# A minibinder against UPF0102 protein GNP35_08915

Target, UPF0102 protein GNP35_08915 from Psychrosphaera (possibly a single domain of it): MCKEKSLSNQSKTNNQTAKQKVGSLKEQQAKDFLIDSGLYFVDQNFNCKLGEVDLIFTNYDKTTFIFVEVRYRKNSAFGGAAQSVTYQKQQKVKKAAIFYLQKRKLDPNIRFDVIAFENNQLNWIQSAFS

Starting binder, 73 residues: QPPPSPGSMRIADLLAMLDDPDFREAMEAMRKNFEREEEEAEDPETAYRENRSYLDFFRYLYREFLRRQARRR

Predicted structure:
Amino acid sequence: MCKEKSLSNQSKTNNQTAKQKVGSLKEQQAKDFLIDSGLYFVDQNFNCKLGEVDLIFTNYDKTTFIFVEVRYRKNSAFGGAAQSVTYQKQQKVKKAAIFYLQKRKLDPNIRFDVIAFENNQLNWIQSAFS
Amino acid sequence: QPPPSPGSMRIADLLAMLDDPDFREAMEAMRKNFEREEEEAEDPETAYRENRSYLDFFRYLYREFLRRQARRR
Repeated sequence: MCKEKSLSNQSKTNNQTAKQKVGSLKEQQAKDFLIDSGLYFVDQNFNCKLGEVDLIFTNYDKTTFIFVEVRYRKNSAFGGAAQSVTYQKQQKVKKAAIFYLQKRKLDPNIRFDVIAFENNQLNWIQSAFS
Repeated sequence: QPPPSPGSMRIADLLAMLDDPDFREAMEAMRKNFEREEEEAEDPETAYRENRSYLDFFRYLYREFLRRQARRR
């Protein structure tokens, strides 16, 4: 077995790094799309012990906060990016969103959206889960 | 308070949709994990303050859970 295929660990590491780079590019594309759609950018890559949120937006008058999950898949035939966010992921995103808002003493309307990329095509799924 | 938008919720609605964990067990596990993190942190005071935020949040969740249980009765 060649040194190139020590690769299952290196591929896994490289795949995670490559996935992070693709995720960052897709995340920026999603951010730009949502701004062009009239949403107001608030924050990105919010991380806490309870979960993660990729993008945070509001509507113009800040009465609604929109928490956005960005998903990317190369092959839509096997549960593409438009596939529902898992229940466990939804729980984490909800906890992170409440923590974000509670820490800032905000009580707005709340919405969870998904930006799904399938073969470089963006699909904006508003109110993807509740 | 802002009016509800179609397809949106308030914090109270989200709280009702979270799993109802065993708060005593979860709080104890979290406190033990936080104590380890604080002892190992490069800046223990900052780690302590951050962990207090999570404990305060879990106390808030627990109070809301109790409030919901009282309304069910």

The site centered on a helical face of the target, where I98 and F99 lay among Y87, Q91, K94, K95, Q102 and K103. To one side were the loop residues K49 and L50; to the other, D107 and P108 led into a strand carrying N109, I110 and F112. The binder met this surface with an N-terminal loop and three helices.

All structures and binding changes described here were predicted computationally, not observed in an experiment. Each mutant was made from, and compared with, the current lead, initially the starting binder.

## The helices around target I98

The first change, L14V, replaced a helix 1 leucine nestled against target K94, I98, I110 and F112. Computationally, the mutant bound more favorably than the starting binder, and it became the current lead. Valine kept the same partners, while binder R10 gained a hydrogen bond to target N109. The shorter side chain may have let its neighbors settle differently.

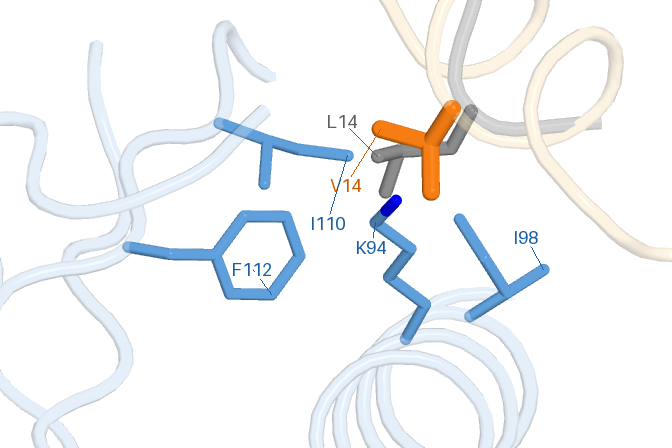
L14V beside target K94, I98, I110 and F112, with the old side chain gray, the new one orange and target residues blue. These views use one predicted model apiece and draw its polar contacts as dashes; some don't hold up in repeat predictions, and the text doesn't count them.

F57Y added a hydroxyl to a helix 3 ring lying against target L50, I98, F99 and Q102. Predicted binding went down, and F57 stayed. Tyrosine kept those contacts and hydrogen-bonded to the backbone of target K95, but that bond perhaps failed to repay the cost of stripping water from a hydroxyl in oily surroundings.

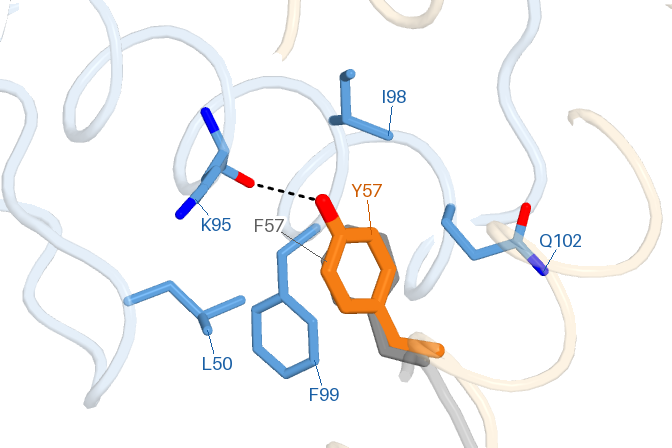
F57Y with target L50, K95, I98, F99 and Q102.

L15G removed a helix 1 side chain that only grazed target I98. The change greatly weakened predicted binding and was dropped. The mutant could not be placed on the target with confidence. So light a contact hardly explains this; glycine may have destabilized the helix or left a gap in the binder's own packing.

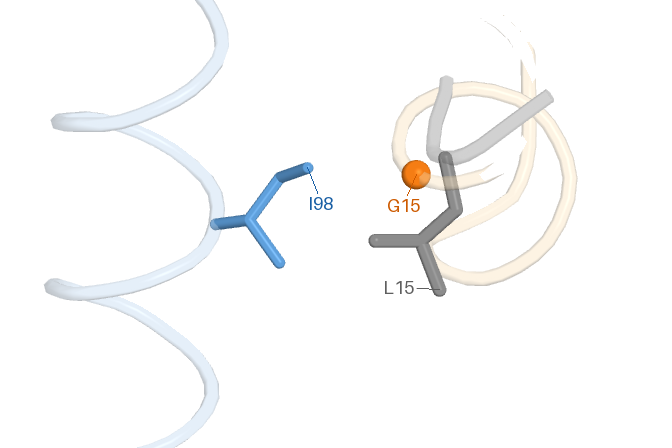
L15G near target I98.

The next mutant combined S8V, M17T and A26L. Loop residue S8 had brushed the target around N109, M17 in helix 1 had touched target S130 and made a backbone hydrogen bond to Q91, and A26 in helix 2 had no lasting contact. According to the prediction, the binder became much better at holding the target, and all three changes entered the current lead.

V8 rested on target N109, T17 kept the Q91 bond and added one to K94, and L26 reached I98 and F99. The binder also shifted, and its E37 lost a salt bridge to target K49. Covering the hydrophobic patch with helix 2 plausibly helped, though no single change could be credited.

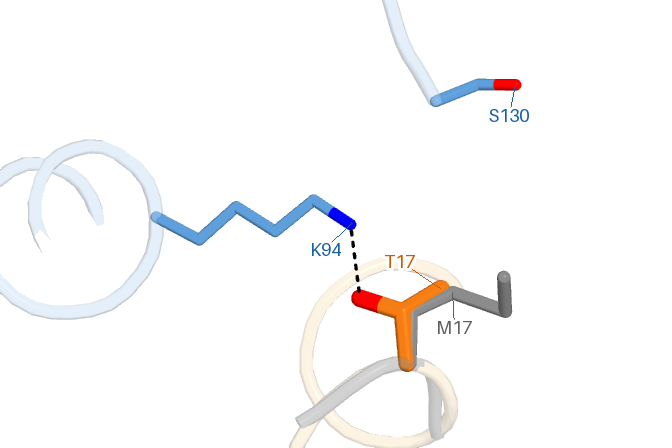
M17T with target K94 and S130.

## The N-terminal loop and the polar rim

R10K, I11T and F58I came together. Binder R10 had formed a salt bridge with target D107 and hydrogen bonds to N109 and the D107 and P108 backbone. I11 had touched target D107 and I110, and F58, in helix 3, I98 and Q102. In the model, the mutant bound comparably to the current lead and was not kept. K10 and I58 largely let go, while T11 touched target I98 and hydrogen-bonded to D107, perhaps offsetting the losses.

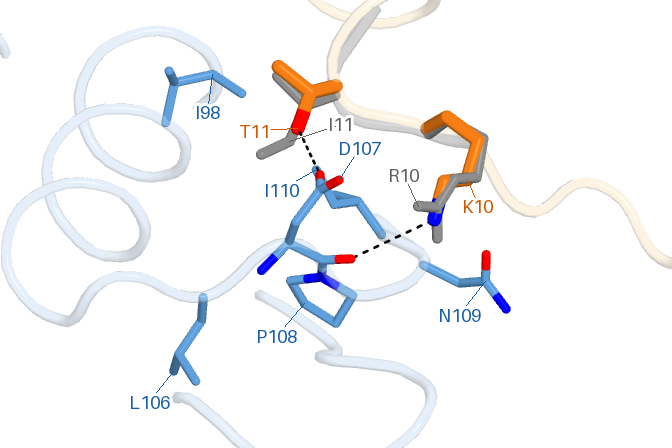
R10K and I11T near target I98, D107, P108, N109 and I110.

V8A, M9P and E25L replaced a valine on target N109, a methionine on F112 and S130, and a helix 2 glutamate that touched L50 and formed a salt bridge with K95. Predicted binding stayed about flat, so the current lead remained. A8 still met target N109, but L25 only skimmed its partners. P9 lost the side-chain contacts yet kept the backbone hydrogen bond to target I110, suggesting that the main chain mattered more here.

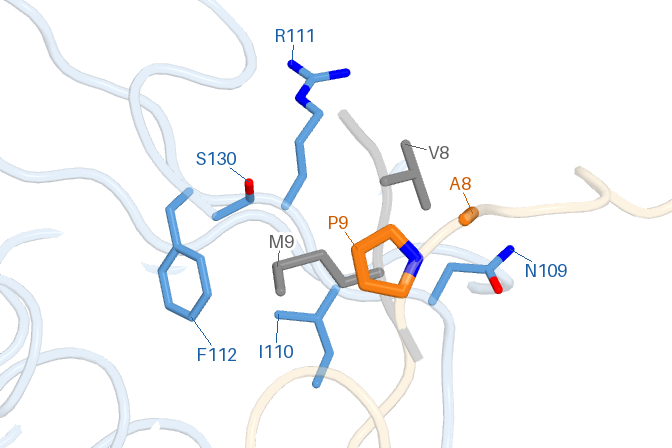
M9P and V8A beside target N109, I110, R111, F112 and S130.

D22S, A29V and Q69R followed. In helix 2, D22 had touched target Q91 and formed a salt bridge with K95, and A29 had rested on L50 and F99; Q69 in helix 3 had no regular partner. The set strengthened predicted binding and became the current lead. S22 traded the salt bridge for a hydrogen bond to target Q91, V29 kept alanine's partners, and R69 stayed clear. Binder D19 also regained packing against target Y87. A better polar fit or fuller hydrophobic packing could each have contributed.

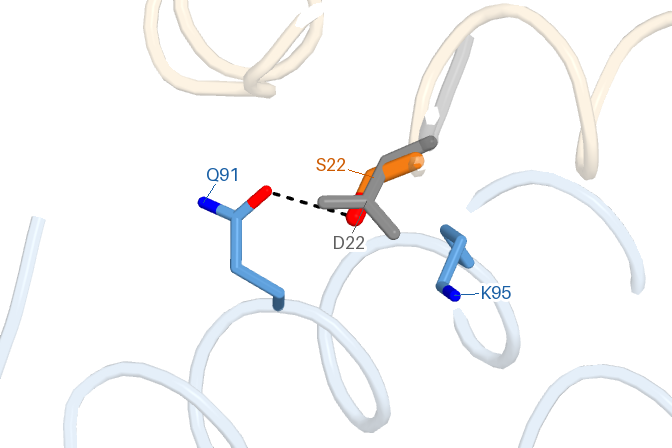
D22S with target Q91 and K95.

The next mutant carried M9V, R10H and F34H. Binder M9 had covered target F112 and S130, R10 had bonded along D107 to N109, and F34 in helix 2 had leaned on Q102. The prediction made this binder worse at holding the target, and it was discarded. V9 kept the backbone bond to target I110, H10 retained only a hydrogen bond to D107, and H34 lost touch. The missing arginine network may have contributed, although the earlier mutant containing R10K had tolerated a similar loss.

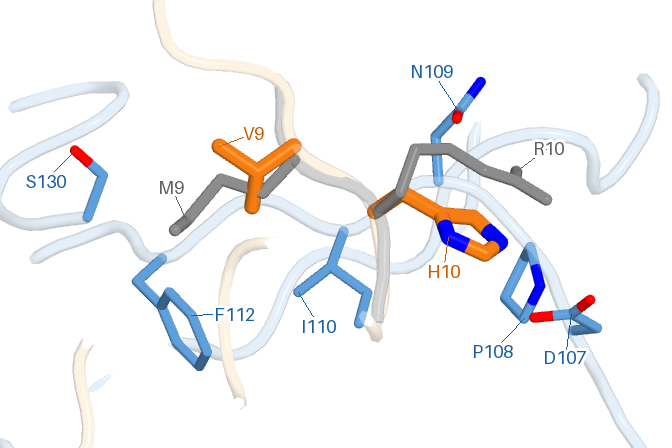
M9V and R10H near target D107, P108, N109, I110, F112 and S130.

## The central face from K94 to K103

L15K put a charge in place of the helix 1 leucine now resting on target I98. Computationally, this mutant bound far less favorably than the current lead and was rejected. Lysine still touched target I98 and hydrogen-bonded to Q102, but binder F34 and Y54 lost their contacts with Q102. Together with L15G, this suggested that position 15 needed hydrophobic bulk, possibly to support the binder's fold as well as the interface.

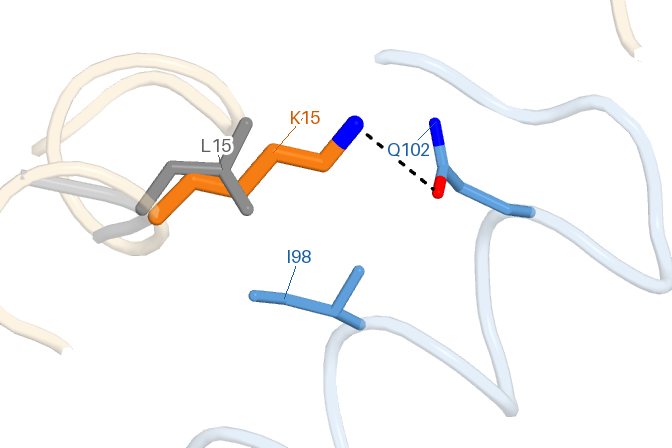
L15K with target I98 and Q102.

N33S shortened a helix 2 residue lying against target F99. Predicted binding was essentially level, and the change was not adopted. Serine kept that contact and hydrogen-bonded to target K103. An exposed bond like this competes with water, which probably limited its value.

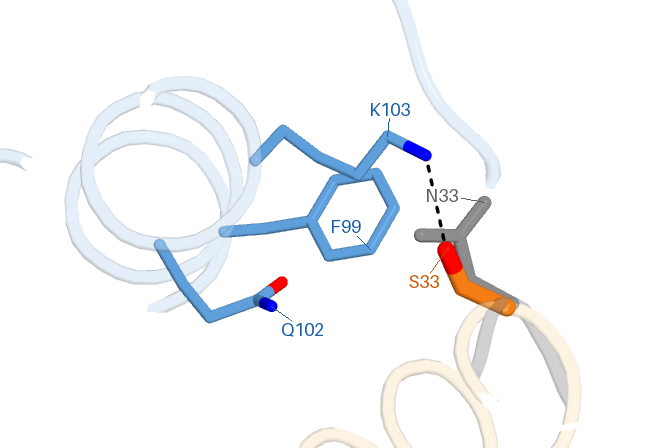
N33S near target F99, Q102 and K103.

V14L restored the original leucine where valine sat against target K94, I98, I110 and F112. It left predicted binding about unchanged, and V14 stayed. Leucine had the same partners, while binder R10 lost its hydrogen bond to target N109. Valine's earlier advantage apparently depended on the surrounding design.

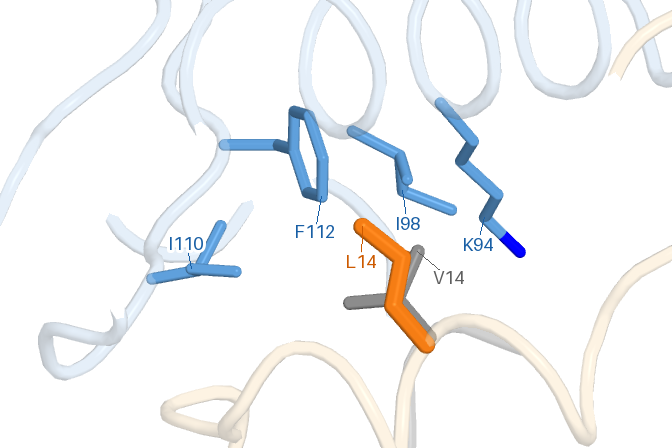
V14L among target K94, I98, I110 and F112.

V14L and N33S, at the positions facing target I98 and F99 respectively, were then combined with S53Y, at a helix 3 position with no consistent target contact. According to the prediction, the binder held the target about as well as before, so the current lead stood. L14 and S33 behaved as they had separately, and binder E37 gained a salt bridge to target K103. Y53 found no partner, so its bulk probably added nothing.

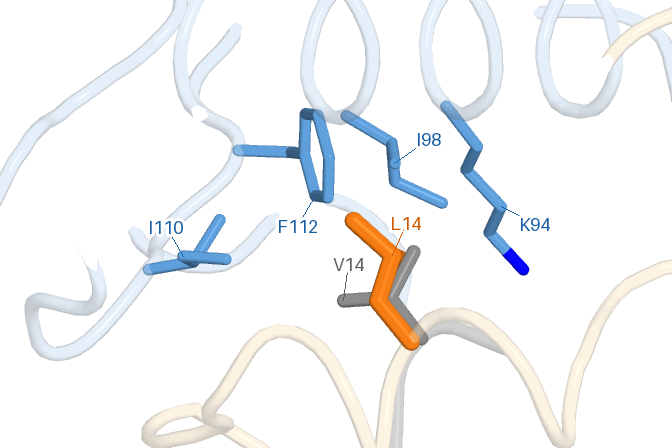
V14L in the combined mutant, with target K94, I98, I110 and F112.

## The Y87 to K95 edge and the outer helices

G7E, L18K and E25R altered a loop glycine that brushed target I110, R111 and S127, the leucine after helix 1 that lay against K94 and K95, and the glutamate paired with K95. Predicted binding fell steeply, and the mutant was dropped. No reliable bound arrangement emerged. Placing two positive charges near the target's lysines probably caused repulsion, although losing a flexible glycine could also have hurt.

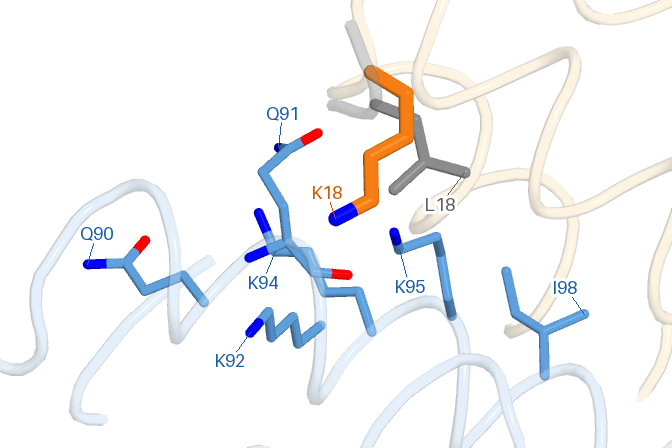
L18K, laid onto the earlier design's pose, near target Q91, K94, K95 and I98.

D19N, M30Q and F58Y came next. Loop residue D19 had hydrogen-bonded to target Y87 and, through the backbone, Q91; M30 in helix 2 had touched F99, and F58 had touched I98. The changes greatly weakened predicted binding and were not kept. The binder shifted: N19 lost target Y87, Q30 disengaged, and Y58 moved to L50. Binder L15 also left target I98. Making two hydrophobic contacts more polar while loosening the Y87 bond may together have unseated it.

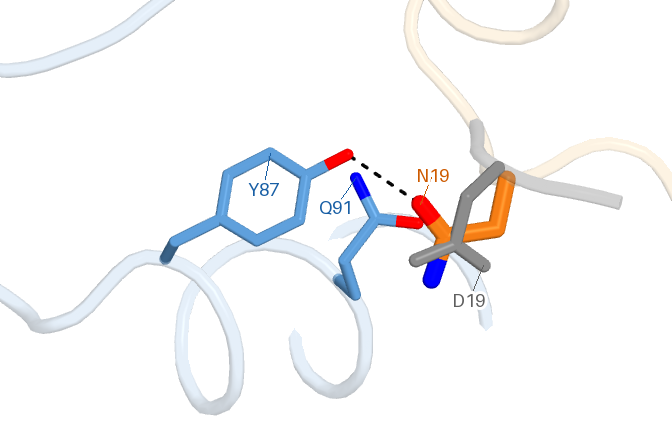
D19N with target Y87 and Q91.

Y60H changed a helix 3 residue that by then had no persistent target contact. The prediction showed little difference in the binder's hold on the target, and Y60 stayed. Histidine made no contact either, the likely reason it mattered so little.

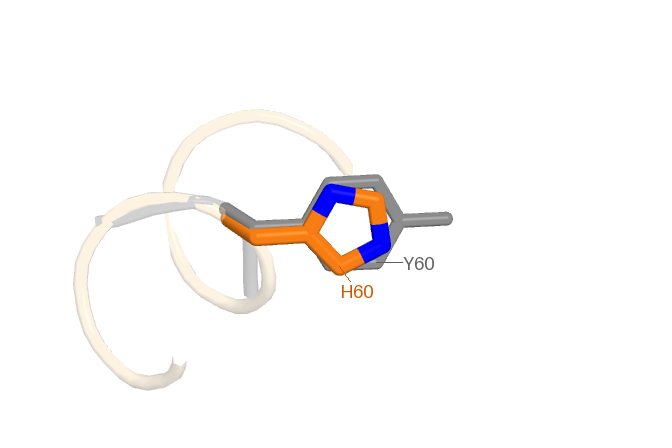
Y60H, with no target residue close enough to be drawn.

M30L replaced the helix 2 methionine on target F99. Computationally, the mutant bound much like the current lead and was set aside. Leucine kept target F99 and also reached Q102, suggesting that either hydrophobic side chain could do the job.

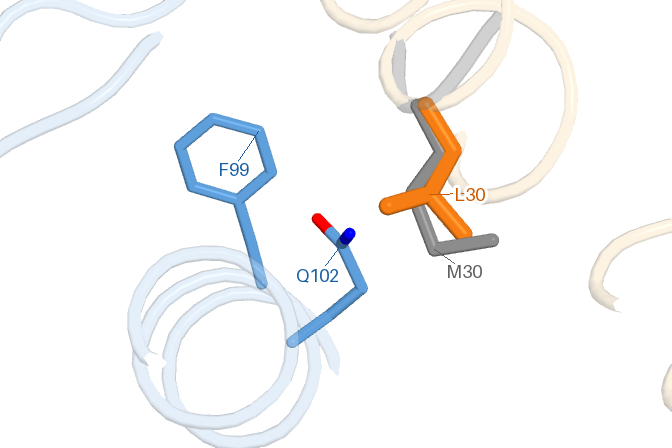
M30L beside target F99 and Q102.

M9A, L26F and Y54I changed the methionine on target F112 and S130, the leucine on I98, and a helix 3 tyrosine on Q102. Predicted binding was roughly flat, and the current lead remained. A9 kept only the backbone bond to target I110, I54 still met Q102, and F26 spread over L50, K95, I98 and F99. The ring's wider coverage may have balanced losses elsewhere, or simply added little.

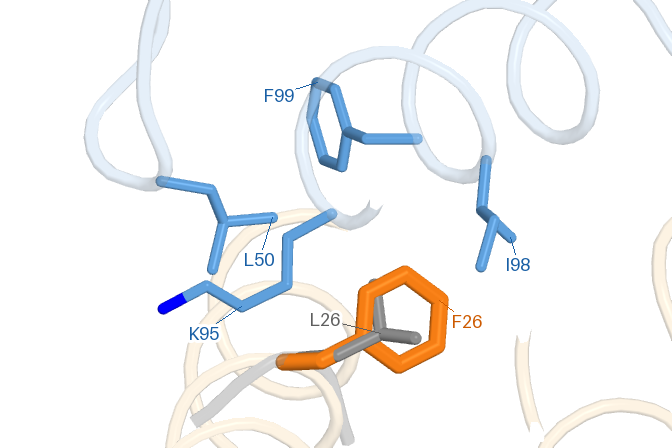
L26F with target L50, K95, I98 and F99.

I11V, D19N and L26I altered the binder residues touching target D107, Y87 and Q91, and I98, respectively. The set sharply weakened predicted binding and was discarded. V11 now touched target I98, while I26 left it for L50 and K95. N19 lost target Y87 and only grazed Q91, and binder S22 lost its Q91 bond. Both mutants containing D19N fared poorly, which suggested a role for the aspartate's charge in bonding Y87, though that change was never isolated.

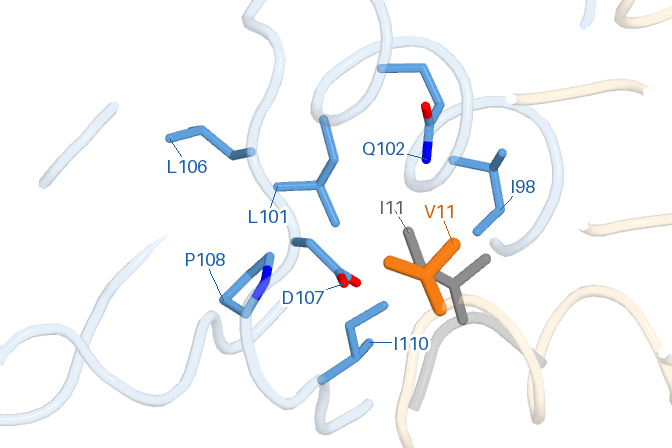
I11V near target I98, L101, D107, P108 and I110.

F34M replaced the helix 2 ring against target Q102. According to the prediction, the binder was neither clearly better nor worse at holding the target, and F34 stayed. Methionine kept the contact, so an aromatic ring seemed unnecessary there.

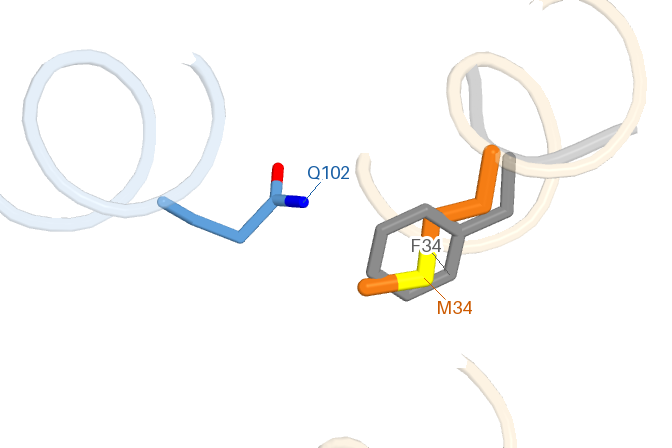
F34M beside target Q102.

## The whole interface

The best design overall carried S8V, L14V, M17T, D22S, A26L, A29V and Q69R. It was predicted to bind far better than the starting binder, with a confidently modelled interface.

Its sequence: QPPPSPGVMRIADVLATLDDPSFRELMEVMRKNFEREEEEAEDPETAYRENRSYLDFFRYLYREFLRRRARRR

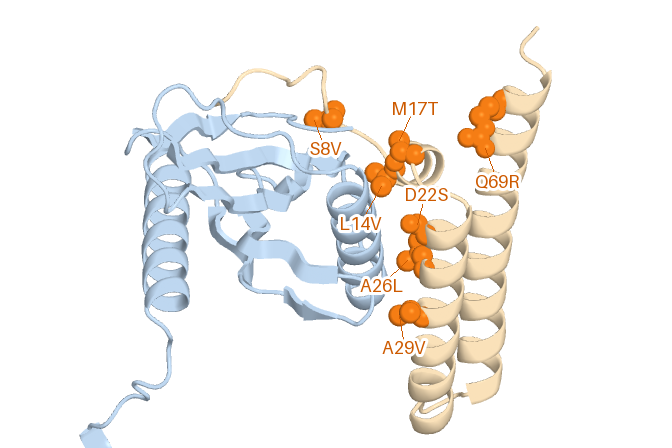
The final complex, with the target pale blue, the binder pale orange and side chains that differ from the start as orange spheres.

The predictions favored hydrophobic coverage of target I98 and F99, supplied by binder positions 14, 15, 26, 29, 30 and 58. Leucine at 15 had the clearest support, while 14 accepted valine or leucine, and 30 and 34 accepted other sizable nonpolar residues. Along the N-terminal loop, the backbone bond from position 9 to target I110 survived every side chain tried, and R10 bonded to the target's D107 to N109 stretch, though it was not clearly indispensable.

At the polar edge, the favored design placed T17 against target K94, S22 against Q91 and D19 against Y87, with L18 lying along K94 and K95. Support for each came only from combined changes. The predictions argued against glycine or lysine at 15 and against a hydroxyl on F57, and more tentatively against losing D19 or adding positive charge opposite the target's lysines. An extra hydrogen bond was not enough on its own: the predictions favored polar contacts at the rim around a center that stayed hydrophobic.